Interviewer: The target is a small, acid-soluble spore protein of the alpha/beta type from Bacillota, possibly a single domain of it.

Its sequence is: MPKNAKSPSGKGKQKKPKELTPLDRLKLEIAKELGLAEKIASAGWAELTAAESGRLGGVLNRRLKELQLAIGPKGTLIPTAKS

The starting antibody Fv, numbered sequentially along each chain, is: VH: QVQLVQSGAEVKKPGSSVKVSCKASGGTFSNYIFGWVRQAPGQGLEWVGSVLFFSGIANYARKFQGRVTITADKSSNIAYMELTSLRFEDTAVYYCARRPLYYDPDSDPDDDDDQEVWGQGTTVTVSS VL: QSALTQPPSASGSPGQSVTISCTGTYNNVVYLDYASWYQQHAGKVPKLMIFETSMRASGVPDRFSGSKSGNTASLTVSGLQAEDEADYYCSSFLLLKLMWVFGGGTKLTVL

Here is the predicted structure of the unmutated complex.
């Protein structure tokens, strides 16, 4: 079946969920790994200590580098490696 | 339309290796993840591993560590999965699937480059 | 299997609604805000039905809907039809680990 045929209702009819940026999604992934997700959900990002925020930022930076990804415009993800 | 076409069925002996290919046609591959999923007869879906197509960086399910290698060939638009030291329990259908790094809320949903796509599956039978 | 728990079976009569759950566990921390659902008929390739928790994939009728509450994602099939009899899998993807997690599957029987 050709894939370039449009769904008659796709674009204009589905309600898009509230979107986190790709960067925000990564921060939540790390927060969950570090055991901070429940604290953030109940008390907010501002309640992280400096040590907790620093751990999260350090893990984020390391993981992006390992995956050869960088943060692009509006919290998007772009590859850093060029082939 | 992007389509993933996998290599054909294989019959292998225990202790040997198999390399399954997954060629994407009709699209680009730079910012995509290729995942490999298998399904043994009568069983559920089981993740084997994934690769970032752009960089070739991969990760694998723990049970396959040391026996699986997943690679990406950007020049041919092919992802590969190689499984070594085959056992009878490795008998399964092996699927590849492609997904974007993220789903862009501003993108045109009619653009198939933003959709997850699956290959047709490759049956690997390990038999003596 | 693991990190995503689904009931092994579900059933309903034609025209009814059935909901299949998918729950993450605290010990296997899986973030279900972005769950996907797949339908698989016997001998067929899995077909993506829902992605990003609630978005229907191309060609999927609106009687299939996805939702989430807390650490549980749900697939609801309304107006149940005989062809909906299949296995259903939930999944989640963890980008930083390149890790793709699947539930154990639910066999949906149409009575």
């Amino acid at each position: 079946m050709p894939k370039n045929a449009k769904s008659p209702s796709g674009k204009g009819k589905q309600k898009k969920p509230k979107e986190l940026t790709p960067l925000d999604r990564l921060k939540l992934e790390i927060a969950k790994e570090l055991g901070l997700a429940e604290k953030i959900a109940s008390a907010g990002w501002a309640e992280l200590t400096a040590a907790e925020s620093g751990r999260l930022g350090g893990v984020l930076n390391r993981r992006l580098k390992e995956l050869q990804l960088a943060i692009g415009p509006k919290g998007t993800l772009i590859p850093t490696a060029k082939s | 339309q992007v389509q993933l076409v996998q290599s054909g069925a294989e019959v292998k002996k225990p202790g040997s290796s198999v390399k399954v290919s997954c060629k994407a046609s009709g699209g680009t591959f730079s910012n995509y993840i290729f995942g490999w999923v298998r399904q043994a007869p009568g069983q559920g879906l089981e993740w084997v591993g994934s690769v970032l197509f752009f960089s070739g960086i991969a990760n694998y399910a723990r049970k396959f560590q040391g026996r699986v290698t997943i690679t990406a060939d950007k020049s041919s638009n092919i992802a590969y999965m190689e499984l070594t030291s085959l056992r009878f329990e490795d008998t399964a259908v092996y699927y590849c699937a492609r997904r974007p790094l993220y789903y862009d809320p501003d993108s045109d949903p009619d653009d198939d480059d933003d959709q997850e796509v699956w290959g047709q599956g490759t049956t690997v039978t390990v038999s003596s | 299997q693991s990190a995503l728990t689904q009931p092994p079976s579900a059933s309903g009569s034609p025209g009814q609604s059935v909901t299949i759950s998918c729950t993450g566990t605290y010990n296997n921390v899986v973030y279900l805000d972005y769950a996907s659902w797949y339908q698989q008929h016997a001998g067929k390739v899995p077909k993506l039905m829902i992605f990003e928790t609630s978005m229907r994939a191309s060609g999927v009728p609106d009687r299939f809907s996805g939702s989430k509450s807390g650490n549980t994602a749900s697939l609801t099939v309304s107006g149940l039809q005989a062809e909906d009899e299949a296995d259903y899998y939930c999944s989640s993807f963890l980008l930083l680990k390149l890790m793709w997690v699947f539930g154990g599957g639910t066999k949906l029987t149409v009575l």

Designer: However plausible they seem, all the structures and binding effects here are computed, not measured.

Interviewer: The first step puts glutamine in place of VH Asp110 in CDR-H3 and glutamate in place of VL Leu95 in CDR-L3. What happens?

Designer: The pair is predicted to destabilize the complex. VL Leu95 rests against the target's Leu26. Glutamate keeps the backbone hydrogen bond to the target's Glu29 and forms a salt bridge with its Arg25, but loses the leucine contact and brings negative charge near Glu29. That repulsion may outweigh the gain, though the pose also shifts. VH 110 has no lasting contact either way.

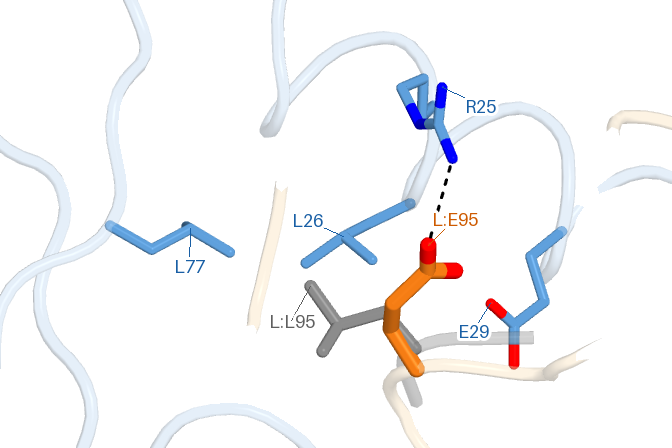
Glutamate in place of VL Leu95, with the old side chain gray, the new one orange, and the target's Arg25, Leu26, Glu29 and Leu77 blue. In every panel, a dashed line is a polar contact in that particular model; only those that persist from model to model count as bonds in the text.

Interviewer: What about leucine in place of VH Ser55 in CDR-H2, with glutamate in place of VL Val29 in CDR-L1?

Designer: That is predicted to be very harmful. In the parent sequence, the serine lies against the target's Gln68 and the valine against its Lys32. The mutant cannot be placed reliably, so there are no new contacts to explain the loss.

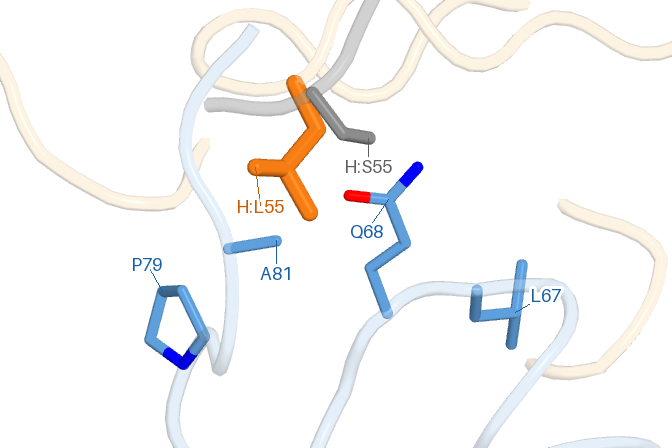
Leucine in place of VH Ser55, near the target's Leu67, Gln68, Pro79 and Ala81.

Interviewer: And tryptophan in place of VL Val30 with tyrosine in place of VL Leu32, both in CDR-L1?

Designer: They are predicted to be harmless, but no better, so neither is kept. The tryptophan loses valine's faint contact with the target's Lys32, while the tyrosine reaches its Leu28 from a previously unengaged position. The pose adjusts, and the extra aromatic surface seems to buy little.

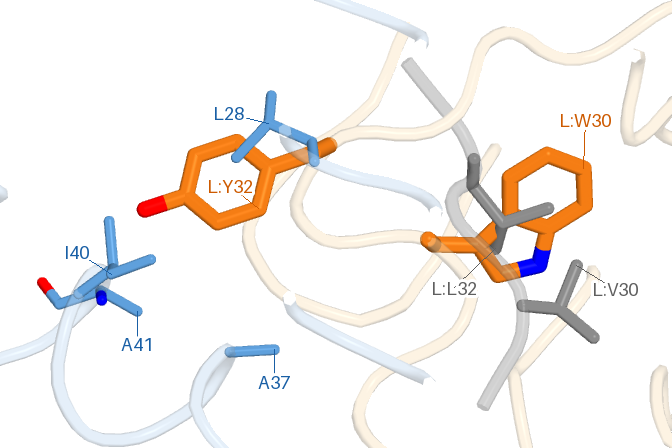
Tryptophan in place of VL Val30 and tyrosine in place of VL Leu32, with the old binder overlaid on the new pose, near the target's Leu28, Ala37, Ile40 and Ala41.

Interviewer: In CDR-L3, what comes of glutamine in place of VL Leu94 and arginine in place of VL Lys97?

Designer: Predicted stability stays about level, and the parent sequence stands. Lysine only grazes the target's Glu29 and Glu33, whereas arginine forms a salt bridge with Glu33. Glutamine, however, loosens leucine's contact with Glu29, so a gain and a loss may cancel.

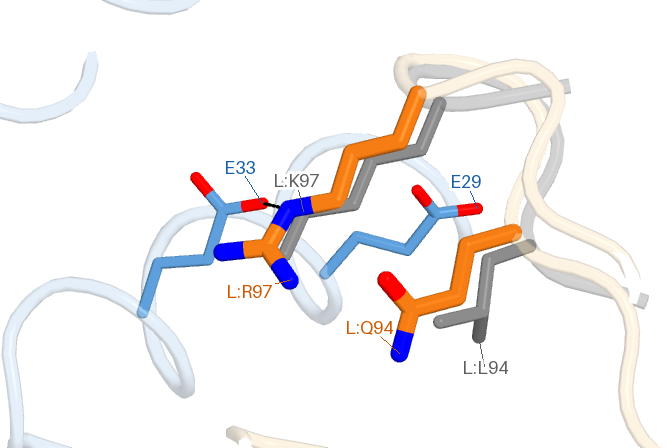
Glutamine in place of VL Leu94 and arginine in place of VL Lys97, beside the target's Glu29 and Glu33.

Interviewer: Suppose arginine in place of VL Lys97 comes with valine in place of VH Ile57, in CDR-H2?

Designer: This combination is predicted to stabilize the complex, and both mutations enter the parent sequence. Arginine again pairs with the target's Glu33, a helical residue well suited to its long, positive side chain. Valine keeps isoleucine's contact with the target's Leu67 but gives up Gln68, which VH Phe54 picks up as the pose moves. The salt bridge is a plausible contributor, but this step does not isolate it.

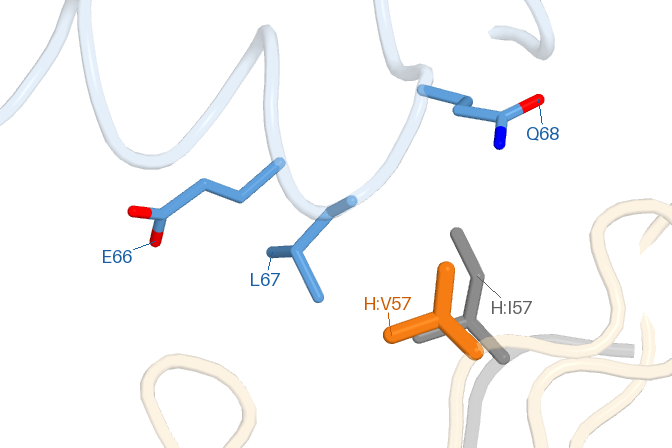
Valine in place of VH Ile57, beside the target's Glu66, Leu67 and Gln68.

Interviewer: Next come isoleucine in place of VL Leu32 and tyrosine in place of VL Leu96, in CDR-L3. How do they fare?

Designer: They are predicted to be helpful, and both carry forward. VL Leu96 already nestles among the target's Leu26, Glu29, Ile30, Glu33 and Arg63, with backbone hydrogen bonds to Glu29 and Arg63. Tyrosine keeps all this and extends to the target's Val59, suggesting that the ring fills this helical surface better. VL 32 stays out of steady contact, though its share is not separated.

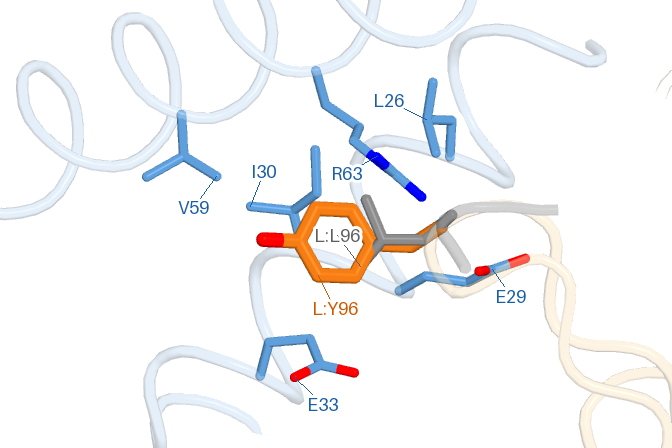
Tyrosine in place of VL Leu96, among the target's Leu26, Glu29, Ile30, Glu33, Val59 and Arg63.

Interviewer: What if leucine returns in place of VL Tyr96, and lysine in place of VL Arg97?

Designer: The reversal is predicted to be harmful and is dropped. Leucine loses the target's Val59 and Glu33, along with the backbone bond to its Arg63, and lysine fails to hold the Glu33 salt bridge. Since VH Val57 and VL Ile32 remain, this supports the value of the tyrosine and arginine as a pair.

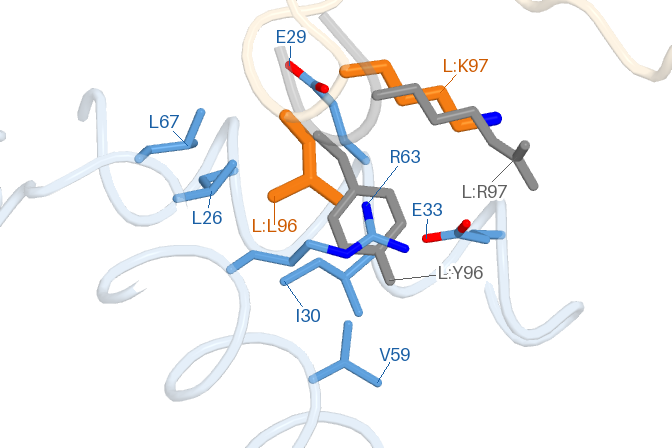
Leucine in place of VL Tyr96 and lysine in place of VL Arg97, with the target's Leu26, Glu29, Ile30, Glu33, Val59, Arg63 and Leu67.

Interviewer: How about arginine in place of VL Val29, with tryptophan in place of VL Thr53 in CDR-L2?

Designer: The prediction is essentially unchanged, so neither stays. Valine skims the target's Lys32 and Glu33, while arginine lies against Glu33 and hydrogen-bonds to its backbone. Tryptophan just brushes the target's Glu19, where threonine has no regular partner. These additions may be too peripheral to matter.

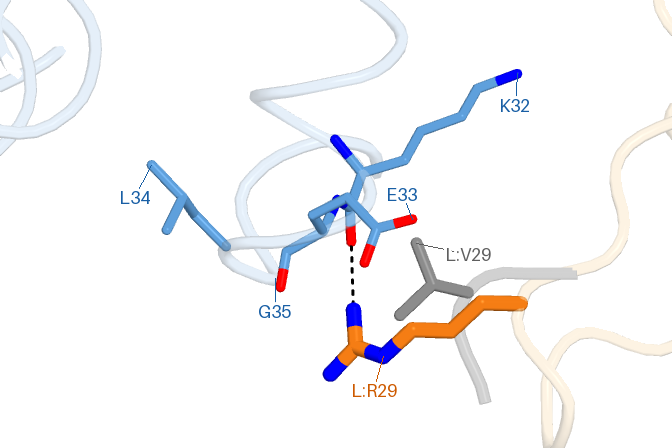
Arginine in place of VL Val29, near the target's Lys32, Glu33, Leu34 and Gly35.

Interviewer: Back in CDR-L3, what do tyrosine in place of VL Phe93 and threonine in place of VL Tyr96 do?

Designer: Together they are predicted to destabilize the complex, and are discarded. Either ring at VL 93 only grazes the target's Glu29. Threonine hydrogen-bonds with the target's Glu29 and Arg63 but abandons Leu26, Ile30, Glu33 and Val59, and the shifted pose puts VL Arg97 near the similarly charged Arg63. Polar bonds apparently cannot replace the lost hydrophobic coverage.

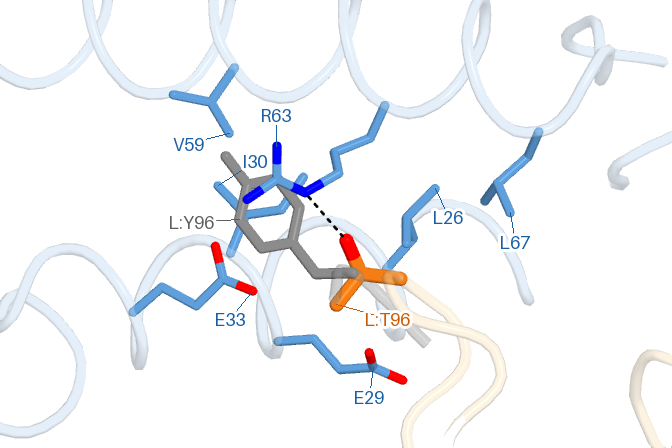
Threonine in place of VL Tyr96, with the target's Leu26, Glu29, Ile30, Glu33, Val59, Arg63 and Leu67.

Interviewer: And asparagine in place of VH Phe54 in CDR-H2, with isoleucine in place of VH Asp106 in CDR-H3?

Designer: These are predicted to be harmless, without earning a place. Phenylalanine touches the target's Pro79 and Ala81, and asparagine retains only Pro79. Isoleucine meets the target's Lys74, which aspartate does not, perhaps compensating as the pose shifts.

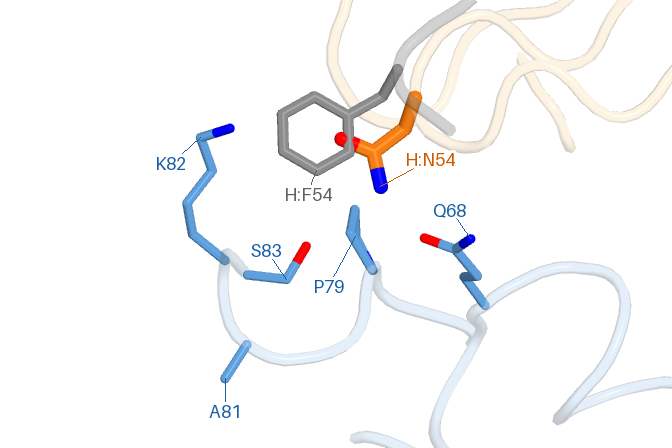
Asparagine in place of VH Phe54, near the target's Gln68, Pro79, Ala81, Lys82 and Ser83.

Interviewer: What does serine in place of VL Leu94 do alone?

Designer: It is predicted to stabilize the complex and joins the parent sequence. Leucine by now makes only glancing contact with the target's Glu29, while serine hydrogen-bonds to it. The gain comes even though the pose moves and VL Leu95 lets go of the target's Leu26. A short hydroxyl side chain seems to suit this acidic neighbor, whereas glutamine, tried earlier in a different background, makes no such bond.

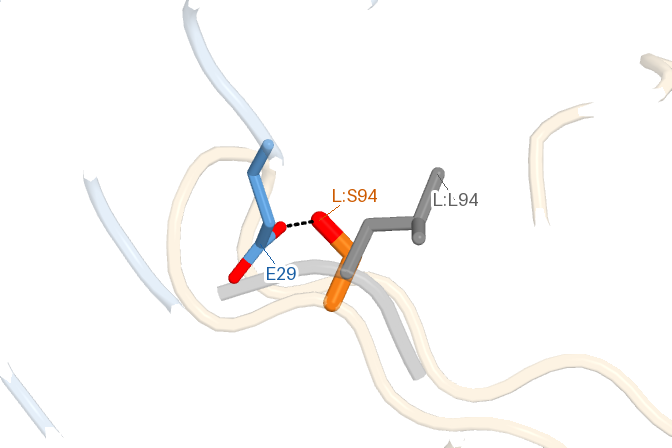
Serine in place of VL Leu94, beside the target's Glu29.

Interviewer: Then alanine in place of VH Ser55, with valine in place of VL Tyr31 in CDR-L1?

Designer: Their predicted effect is neutral, and they are left out. Alanine sits against the target's Gln68 as serine does, so the hydroxyl looks dispensable. The tyrosine has no persistent contact at this stage, and valine merely brushes the target's Lys32.

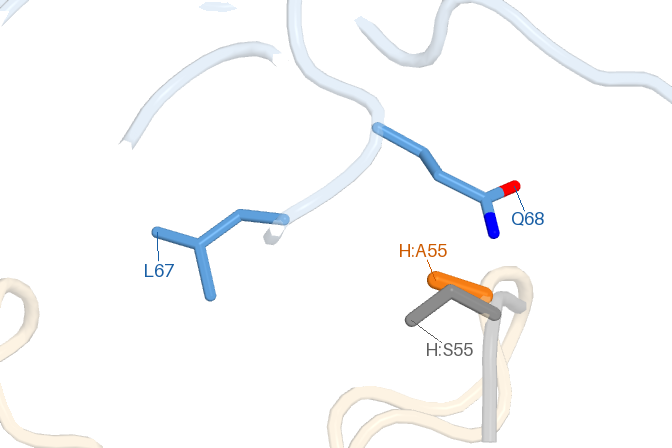
Alanine in place of VH Ser55, beside the target's Leu67 and Gln68.

Interviewer: What about isoleucine in place of VH Val57 and asparagine in place of VH Asp110?

Designer: They are predicted to be harmless, and the parent sequence holds. Valine now only skims the target's Glu66 and Leu67, while isoleucine settles against its Leu67 and Gln68. VH 110 stays unengaged. This hints that the earlier gain owes more to VL Arg97 than to the valine.

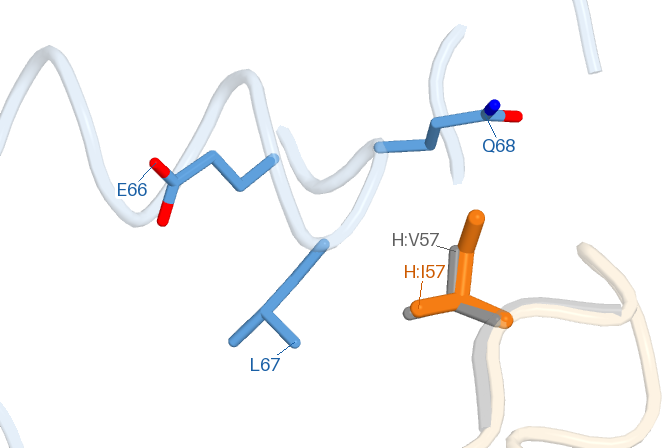
Isoleucine in place of VH Val57, with the old binder overlaid on the new pose, beside the target's Glu66, Leu67 and Gln68.

Interviewer: And aspartate in place of VH Asn31 in CDR-H1, with leucine in place of VH Asp113 in CDR-H3?

Designer: No real change is predicted, so neither is adopted. Aspartate weakens asparagine's contact with the target's Pro79, and VH 113 trades a faint touch on the target's Lys3 for one on Gln14. In the shifted pose, VH Asp108 and Asp110 form salt bridges with the target's Lys13, possibly offsetting the loss.

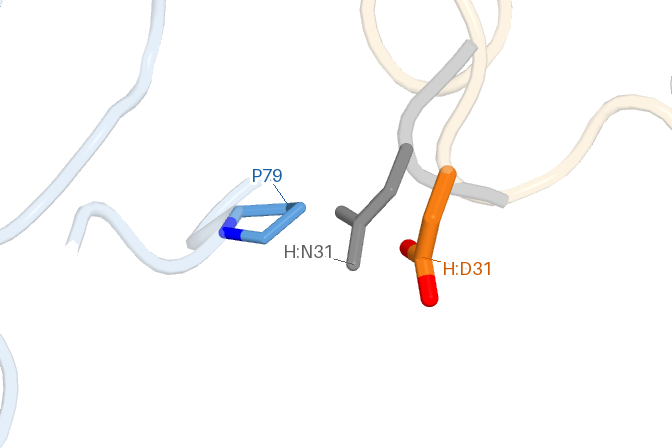
Aspartate in place of VH Asn31, beside the target's Pro79.

Interviewer: What follows from methionine in place of VH Val57 and asparagine in place of VH Tyr102, in CDR-H3?

Designer: This pair is predicted to leave stability about the same and is not kept. Methionine meets the target's Leu67 more fully than valine. Asparagine preserves tyrosine's contacts with the target's Pro22 and Thr76 and the hydrogen bond to the Leu77 backbone, but no longer lies against Leu77. VH Tyr103 gains the target's Lys16 and Arg25, which may compensate.

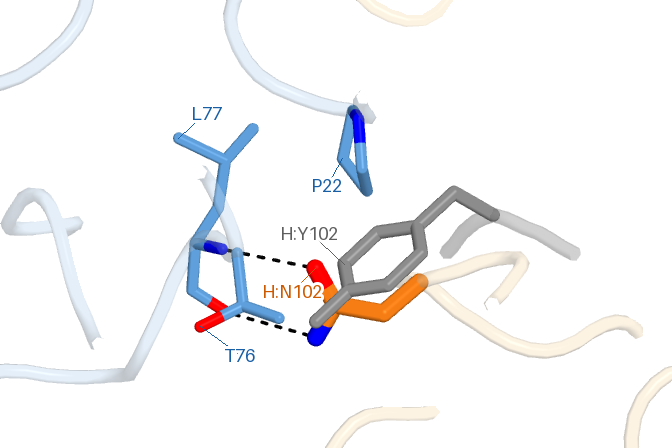
Asparagine in place of VH Tyr102, with the old binder overlaid on the new pose, near the target's Pro22, Thr76 and Leu77.

Interviewer: That completes the steps. Which design comes out best?

Designer: The one with VH Val57 and VL Ile32, Ser94, Tyr96 and Arg97. Its complex is predicted to be far more stable than the starting one, and its interface is modelled with confidence.

Its sequence is: VH: QVQLVQSGAEVKKPGSSVKVSCKASGGTFSNYIFGWVRQAPGQGLEWVGSVLFFSGVANYARKFQGRVTITADKSSNIAYMELTSLRFEDTAVYYCARRPLYYDPDSDPDDDDDQEVWGQGTTVTVSS VL: QSALTQPPSASGSPGQSVTISCTGTYNNVVYIDYASWYQQHAGKVPKLMIFETSMRASGVPDRFSGSKSGNTASLTVSGLQAEDEADYYCSSFSLYRLMWVFGGGTKLTVL

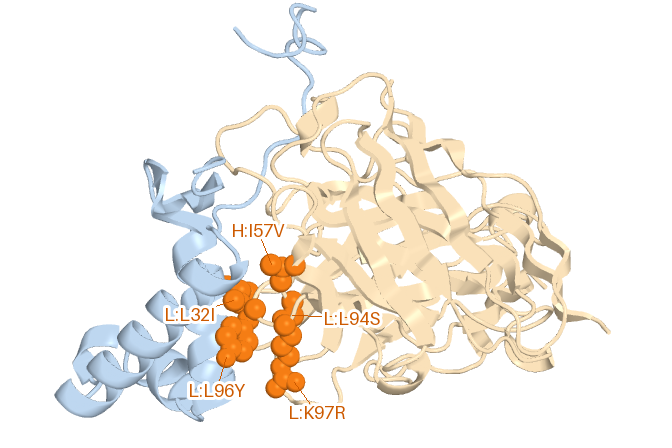
The whole final complex, with the target pale blue, the binder pale orange and side chains that differ from the start as orange spheres.

Interviewer: So what does this target want from a binder?

Designer: The predictions favor a CDR-L3 fitted to the target's helices. That means a small hydrogen-bond donor at VL 94 for Glu29, a large aromatic at VL 96 spanning Leu26, Ile30, Val59 and Arg63, and arginine at VL 97 for Glu33.

Around that, the modelled interface has VL Leu95, VL Leu98 and VH Leu52 against the target's Leu67, and VL Glu52 paired with its Arg25. VH Phe54, Leu101 and Tyr102 cover the target's strand residues, while CDR-H3 and CDR-L2 contact its lysine-rich N-terminal region. VH 54, 57 and 102 appear to tolerate some variation.

The predictions argue against negative charge at VL 95, a smaller side chain at VL 96, and especially VH Leu55 combined with VL Glu29, though each of these warnings rests on paired mutations. Extra bulk at the edge of the interface brings no predicted benefit.